Side-chain swaps in a minibinder against a Promicromonospora protein

The target was a polyketide cyclase/dehydrase/lipid transport protein from Promicromonospora.

Target sequence: MTAVRFHLDSTLAPSAAMRVLTDFSPARAEAWPTIDADHLTVHAQGDSWAEVTEGTAAAWERARYEWDDERGRVDITTLDSKVFGPGGGWVFQVSPDGDGSRIDVELTRRPQTFQRKLLAALLPLVGPASLSKSFAGPLQAR

Starting binder sequence: DRVEDAAKLFAKTMAFVEGAEKGNLDEKQLKEILKEAKELVEKYGDEGESKEETKDYIVDEFEEAYEEYKEENQ

The two are predicted to dock like this:
């Protein structure tokens, strides 16, 4: 199991940050640079959960989102991933920080094949700074 | 930059696996990938993380996966 951890300091209030993370309207593909419009499919959703496939042709994931607005927490279980296969996922923990938010992020992967195991072992080379840059725009982080 | 360096090493790793799956297990290429990974860890280290522990993690995961692969394909 490979894990990467980092945080973001967002100017968004906690409820606004939660909405950015859990908005699955077509606007999501415009807001998130890692999501192409033709690679965003909402398979099902409820009041505090969703199952989606999102990303790009080269790096899509099918995932189950579950969130708790009172706790400021989003749990994302990877059901399938083109690069890493099923297993692991993301956790976002949103906490108040002045007028904005601190967002703690953890990524885990559970690769099953030889190639995926080697690629997952190299995830630390990408590092928190590179991953946080991908989220900085949508989450208005500095 | 860090992302470009990592992406190049991911590509080398994918090429190694493709060769191994065709019957060309190039252990010299594997050693070179690990050497480069350690160099990148040293160059770009993360706050709050030991560089030596990160290098050991990568080596251990590579060696474990490689030995498992050899057993399954020998």
């Amino acid at each position: 199991m490979t894990a990467v951890r980092f945080h973001l300091d967002s100017t968004l209030a906690p409820s606004a940050a939660m909405r950015v993370l859990t908005d699955f309207s077509p606007a999501r593909a415009e807001a998130w640079p890692t999501i192409d419009a033709d690679h965003l499919t909402v398979h099902a959703q409820g009041d505090s959960w969703a199952e989606v496939t999102e990303g790009t042709a080269a790096a899509w994931e099918r995932a189950r989102y579950e969130w708790d607005d009172e706790r400021g927490r989003v749990d994302i279980t990877t059901l399938d991933s083109k690069v890493f296969g099923p297993g692991g996922g993301w956790v976002f923990q949103v906490s108040p920080d002045g007028d904005g938010s601190r967002i703690d992020v953890e990524l885990t992967r559970r690769p099953q094949t030889f190639q995926r195991k080697l690629l997952a072992a190299l995830l630390p080379l990408v590092g928190p700074a590179s991953l946080s840059k991908s989220f900085a725009g949508p989450l208005q982080a500095r | 930059d860090r992302v470009e360096d990592a992406a190049k090493l991911f590509a080398k790793t994918m090429a190694f696996v493709e060769g191994a799956e065709k019957g060309n297990l190039d252990e010299k290429q594997l050693k070179e990938i690990l050497k480069e990974a350690k160099e990148l860890v040293e160059k770009y280290g993360d706050e709050g993380e030991s560089k030596e522990e990160t290098k050991d993690y990568i080596v251990d995961e590579f060696e474990e996966a490689y030995e498992e692969y050899k057993e399954e394909n020998q």

The structures and binding effects described here came from computational prediction and are best read as plausible estimates, since none was measured.

The first candidate carried A20R, and the modelled interaction got weaker. In the starting binder, A20 on the first helix only grazed target F114. With arginine there, the binder could not be placed reliably, so new contacts could not be read. A long, positively charged side chain may have been a poor match for this aromatic neighbor. The starting sequence remained the working design.

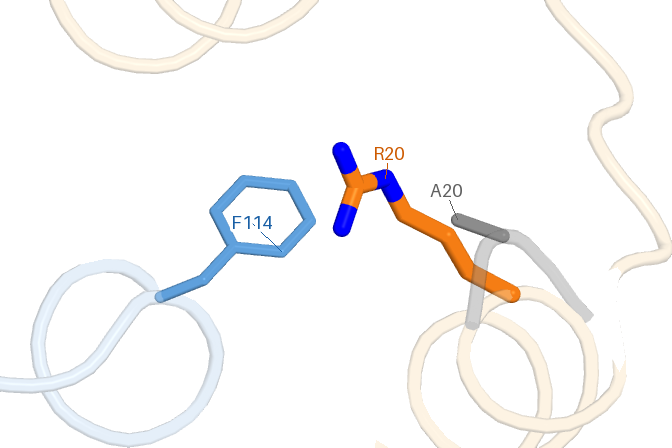
A20R near target F114, with the variant overlaid on the earlier pose and, as in all close-ups, the old side chain gray, the new one orange and target residues blue. The close-ups each come from a single predicted structure, whose polar contacts are dashed; the description keeps to bonds found in a majority of the models.

The swap F62W was expected to hurt binding and was not kept. F62, on the binder's third helix, had rested against target L118, A121 and L122, whereas the tryptophan variant had no dependable binding geometry. The larger indole ring perhaps did not fit the space that these nonpolar residues left for phenylalanine.

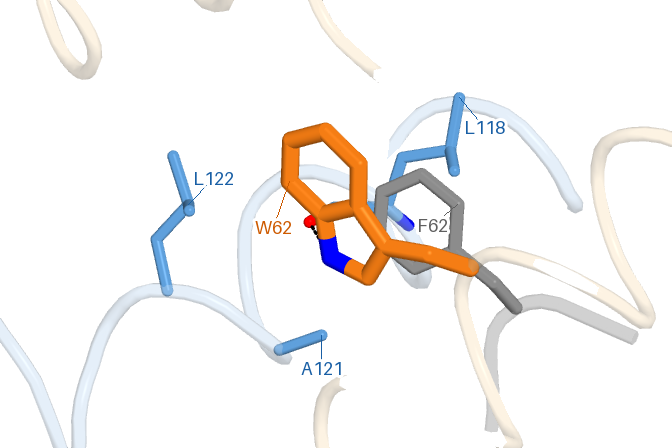
F62W with target L118, A121 and L122.

Q29F and A65V together left predicted binding about the same. Position 29, on the binder's second helix, made no lasting contact with the target as either residue. On the third helix, valine kept the contacts of A65 with target F114 and K117 and also reached L118. That extra nonpolar contact brought no net gain in this pair, and neither swap was adopted.

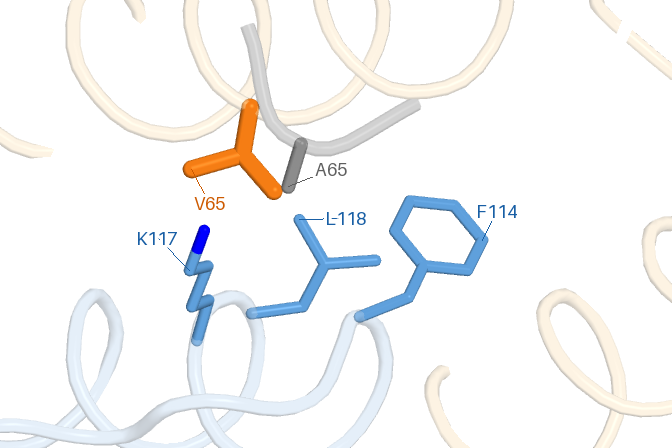
A65V with target F114, K117 and L118.

The next candidate combined V17I and L40F and came out behind in the prediction. V17, on the binder's first helix, had touched target F114 and Q115, while isoleucine touched Q115 and L119. On the second helix, F40 added target V126 to the L125 contact made by leucine. The binder also moved, bringing its V3 against target A129 and K133 and its M14 against V83. Hydrogen bonds were lost from binder R2 to the backbone of target P124 and L125, and from binder Y57 to target T2. The added bulk may have displaced the binder, but the cost could not be assigned to either swap, and both were dropped.

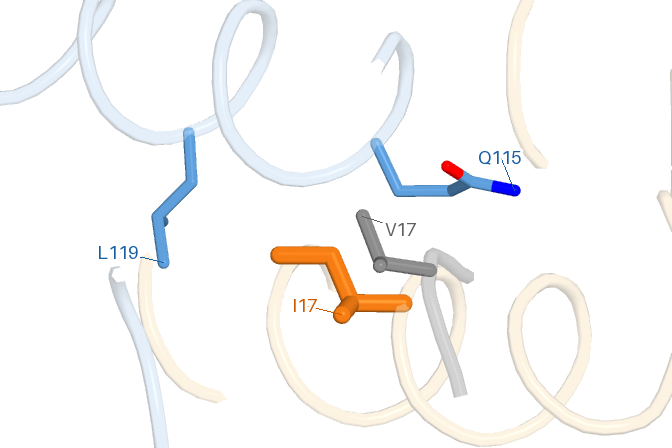
V17I with target Q115 and L119, the old binder overlaid on the new pose.

F62Y was computed to be unfavorable and was discarded. Like tryptophan, tyrosine left the binder's placement uncertain, where phenylalanine had sat against target L118, A121 and L122. Both replacements added size and a polar group, which suggested that this hydrophobic site had little tolerance for one or both.

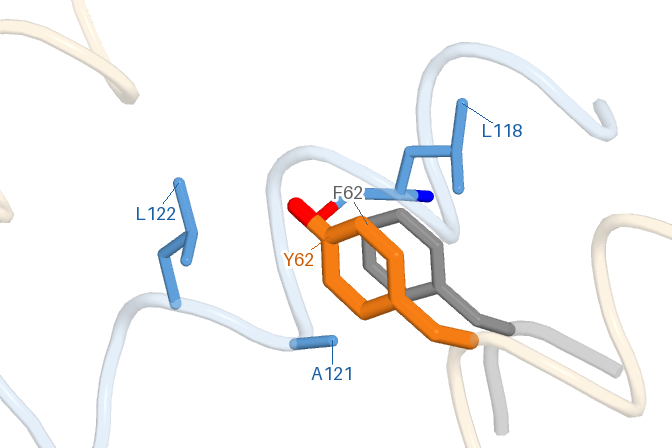
F62Y with target L118, A121 and L122.

With V3I, the modelled interaction was essentially unchanged. V3, at the start of the binder's first helix, had only brushed target S130, and isoleucine made fuller contact with it. Extra hydrocarbon against a small polar residue apparently offered little, and valine stayed.

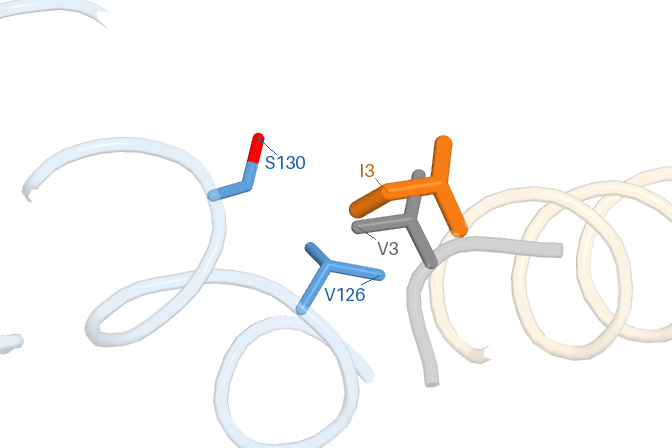
V3I with target V126 and S130.

The pair A20M and A65V was predicted to boost binding and became the working design. Where A20 had scarcely reached target F114, methionine lay against Q115, and V65 again added target L118 to F114 and K117. The binder settled in a shifted position, with its F10 trading target L122 for L123, its M14 meeting V83 and its V17 meeting R116. Binder R2 lost its hydrogen bonds to the backbone of target P124 and L125. A flexible, uncharged side chain may have suited position 20 better than arginine had. The earlier neutral result for A65V with Q29F hinted that methionine mattered, but neither swap was tested alone.

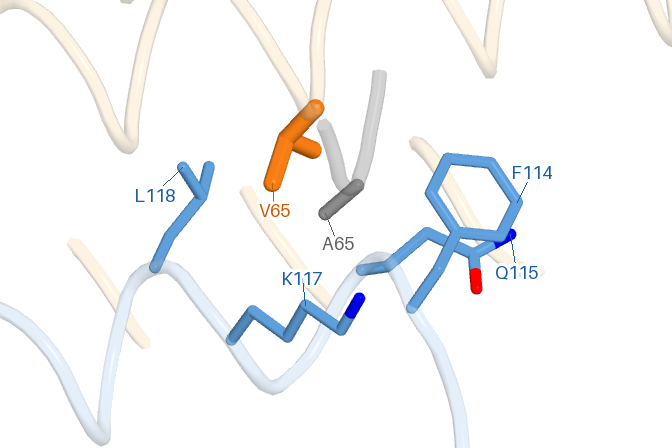
A65V with target F114, Q115, K117 and L118.

L9F with E72K was predicted to diminish binding sharply, and the pair was set aside. L9, on the binder's first helix, had contacted target L122, and E72, near the end of the third, had contacted F114. The variant gave no trustworthy pose. Crowding by the new ring or the charge reversal could have been responsible, and this candidate did not separate them.

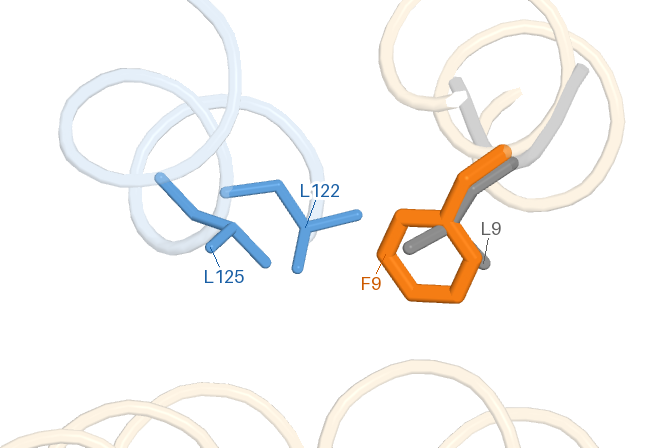
L9F with target L122 and L125, the variant overlaid on the earlier pose.

E47D made no appreciable difference to the prediction and was not carried forward. This binder loop position had no persistent target contact before or after, so shortening the side chain while keeping its charge presumably changed little at the interface.

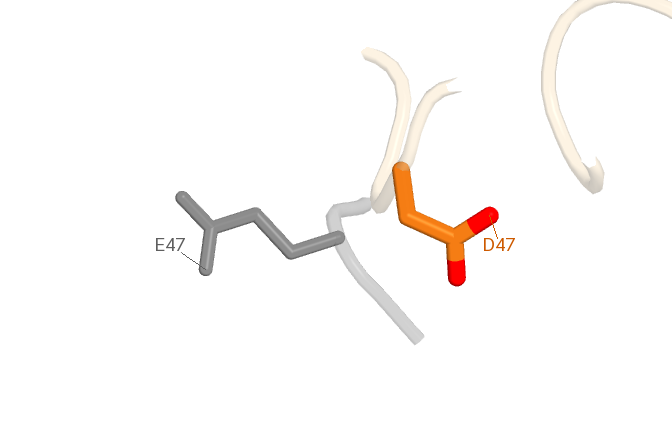
E47D, with the old binder overlaid on the new pose and no target residue near enough to be drawn.

When A6M was introduced, the modelled interaction got weaker. A6, early in the binder's first helix, had touched target V126, and methionine reached L125 as well. However, binder F10 lost target L123 and binder L40 lost L125. The longer side chain may have made its new contact at the expense of existing packing, and alanine was retained.

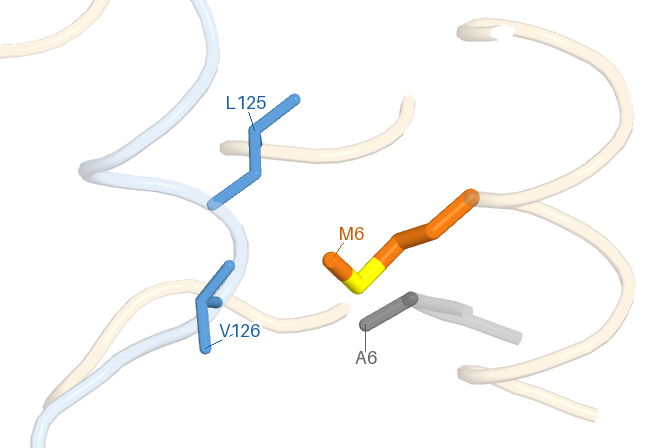
A6M with target L125 and V126.

R2K and E68P were jointly expected to hurt and were rejected. Near the binder's N-terminus, lysine preserved arginine's contact with target A129. On the third helix, proline did not maintain the contact of E68 with target F114. Binder E72 also lost F114, and binder F10 lost L123. Proline lacks the backbone NH needed within a helix and may have distorted this segment, although a contribution from R2K could not be excluded.

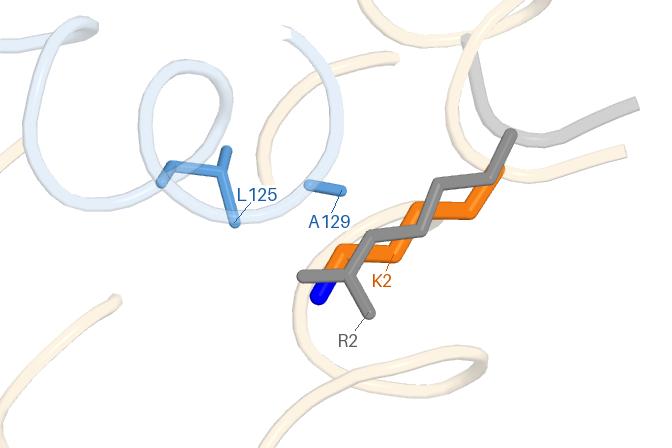
R2K with target L125 and A129.

The candidate carrying E21L came out far behind in the prediction and was not kept. E21, on the binder's first helix, had formed a salt bridge with target R116, hydrogen-bonded to T113 and lain against Q115. Leucine kept only a glancing contact with Q115. Elsewhere, binder R2 and Y57 regained hydrogen bonds to the target's L125 backbone and T2, respectively, and binder F10 exchanged L123 for L122. Binder R2 lost target A129, and binder T13 lost L122. The size of the setback suggested that the carboxylate anchored the binder at this polar patch in a way that a hydrocarbon could not.

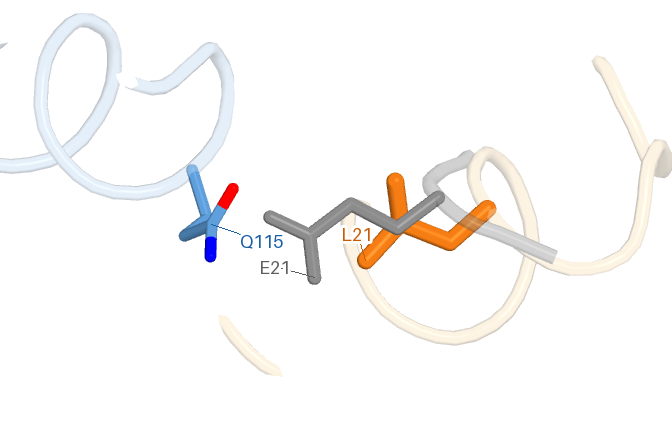
E21L with target Q115, the old binder overlaid on the new pose.

A6P was computed to be strongly favorable and entered the working design. Proline touched target V126, just as alanine had. Farther away, binder E64 gained a salt bridge with target K117, while binder E21 lost its hydrogen bond to T113. The local contacts did not explain so large a gain. Proline is compact, unlike the methionine tried here, and is often tolerated near the start of a helix, so it may have steadied the backbone without crowding its neighbors.

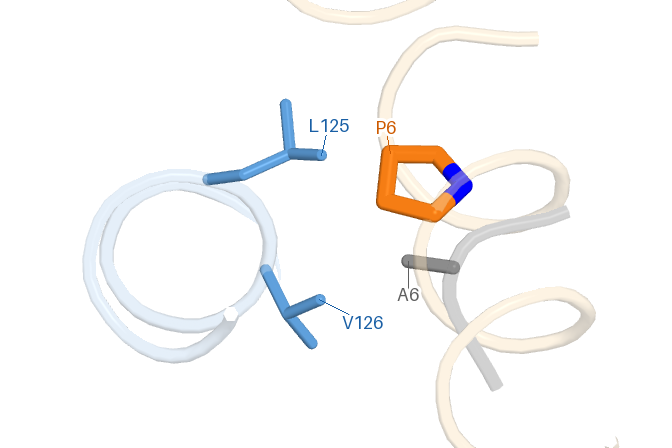
A6P with target L125 and V126.

With F10L and Y69M, the modelled interaction got much weaker, and both swaps were discarded. F10, on the binder's first helix, had spanned target L119, L123 and V126, while Y69 on the third had rested against F114. No reliable arrangement of the complex emerged for the variant. Removing these rings probably took away broad packing surfaces, though the share of each was unknown.

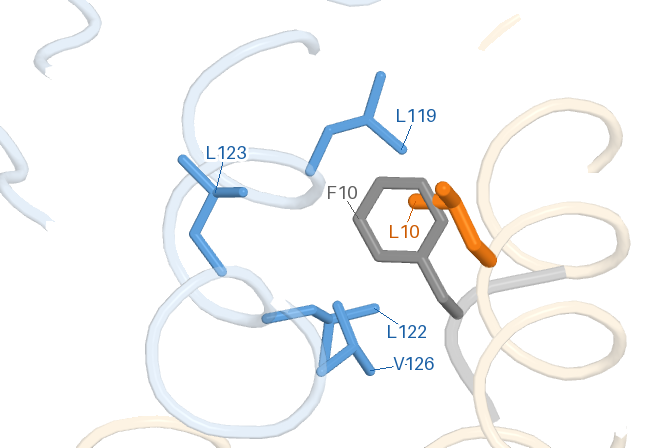
F10L with target L119, L122, L123 and V126.

E68K came out level with the working design in the prediction and was not adopted. Lysine touched target F114 as binder E68 had. This tolerance of charge reversal, set beside the earlier candidate with proline, suggested that an intact helix mattered more here than charge.

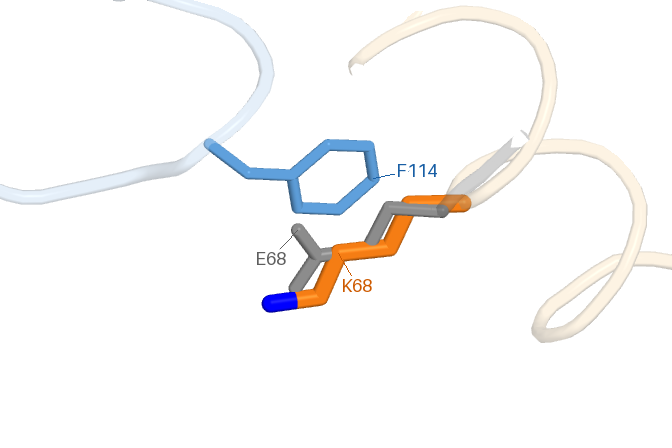
E68K with target F114.

The combination of F10W and D26S was expected to hurt binding substantially and was dropped. Tryptophan kept the contacts of binder F10 with target L119, L123 and V126 and added F84. Binder loop position 26 had no sustained contact as either residue. Across the interface, binder E64 lost its salt bridge with target K117, and binder V65 lost contact with the same lysine. The larger ring may have nudged the binder out of position, but an effect of D26S on the fold remained possible.

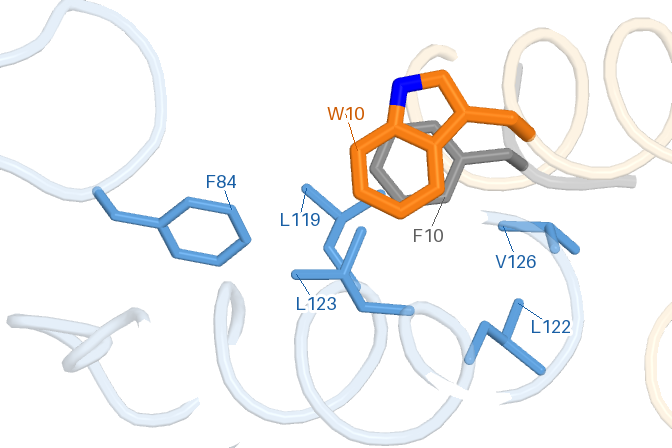
F10W with target F84, L119, L122, L123 and V126.

T54L was predicted to boost binding and was added to the working design. T54, on the binder's third helix, had made no consistent contact with the target, whereas leucine reached target P124. The longer nonpolar side chain likely extended the hydrophobic interface over the proline ring, and no other contacts were seen to be lost.

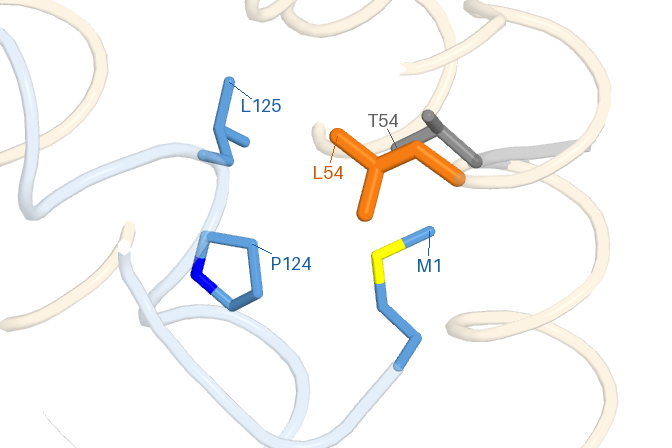
T54L with target M1, P124 and L125.

E68K paired with E72L had no clear effect on predicted binding, and the working design stood. Both binder positions touched target F114 before and after, while binder V65 lost its contact with K117. A more hydrophobic residue at position 72 thus offered no evident advantage in this combination.

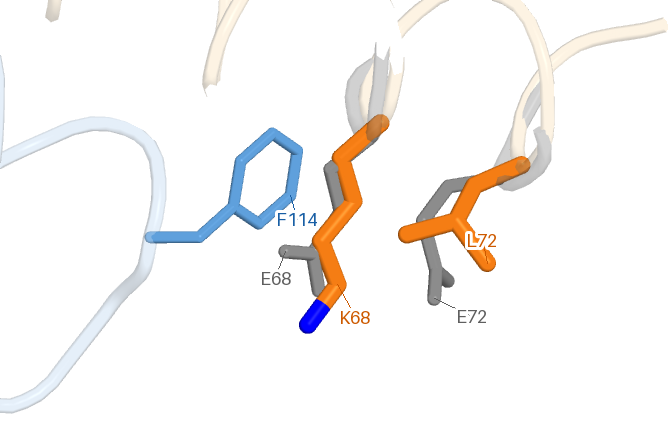
E72L and E68K with target F114.

A7D was computed to be unfavorable and was not retained. A7, on the binder's first helix, had no regular target contact, and aspartate formed a hydrogen bond with target S130. At the same time, binder R2 lost target A129, and binder V3 lost A129 and S130. The new bond apparently did not repay the lost packing and the likely cost of partly shielding a charge from water.

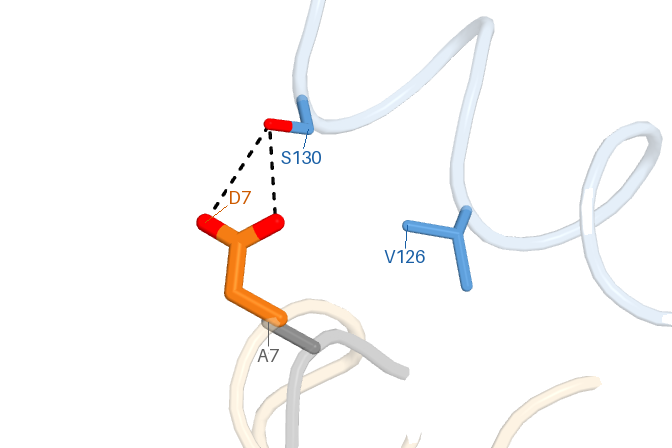
A7D with target V126 and S130.

The best design overall carried A6P, A20M, T54L and A65V. It came out far ahead of the starting binder in the prediction, with a confidently modelled interface.

Final binder sequence: DRVEDPAKLFAKTMAFVEGMEKGNLDEKQLKEILKEAKELVEKYGDEGESKEELKDYIVDEFEEVYEEYKEENQ

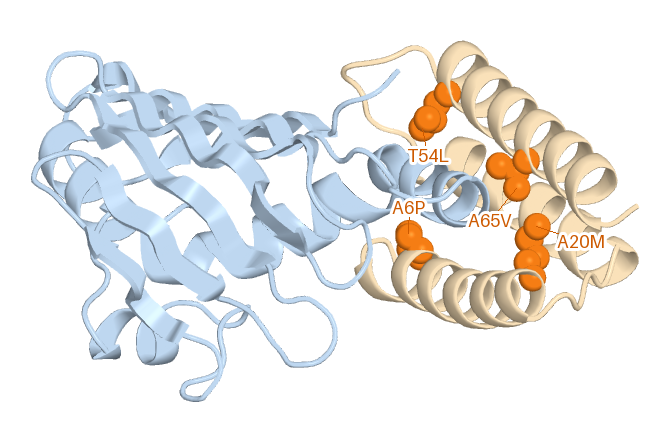
The final complex, with the target pale blue, the binder pale orange and the side chains that differ from the start as orange spheres.

Taken together, the predictions favored a binder that covered the target's helical surface from F114 to S130 with closely fitting, mostly nonpolar side chains. On the binder's first helix, these were proline at 6 against V126, leucine at 9 against L122, phenylalanine at 10 against L119, L123 and V126, valine at 17 against Q115, R116, L118 and L119, and methionine at 20 against Q115. Binder L40 and V41 covered target L125. The third helix supplied leucine at 54 for P124, phenylalanine at 62 for L118 and L122, and V65 and Y69 for F114. Acidic residues complemented the target's basic ones, with binder E21 paired to R116 and, less directly tested, E64 to K117. Binder positions 3, 47 and 68 tolerated V3I, E47D and E68K.

The predictions argued against larger or more polar rings at binder position 62, methionine at 6, aspartate at 7, arginine at 20 and leucine in place of E21. Paired swaps also cast doubt on added bulk at 9, 17 and 40, on replacing F10 or Y69, and on proline within the third helix. New contacts tended to be favored when they extended nonpolar coverage, and were no guarantee of a predicted gain when existing ones were lost.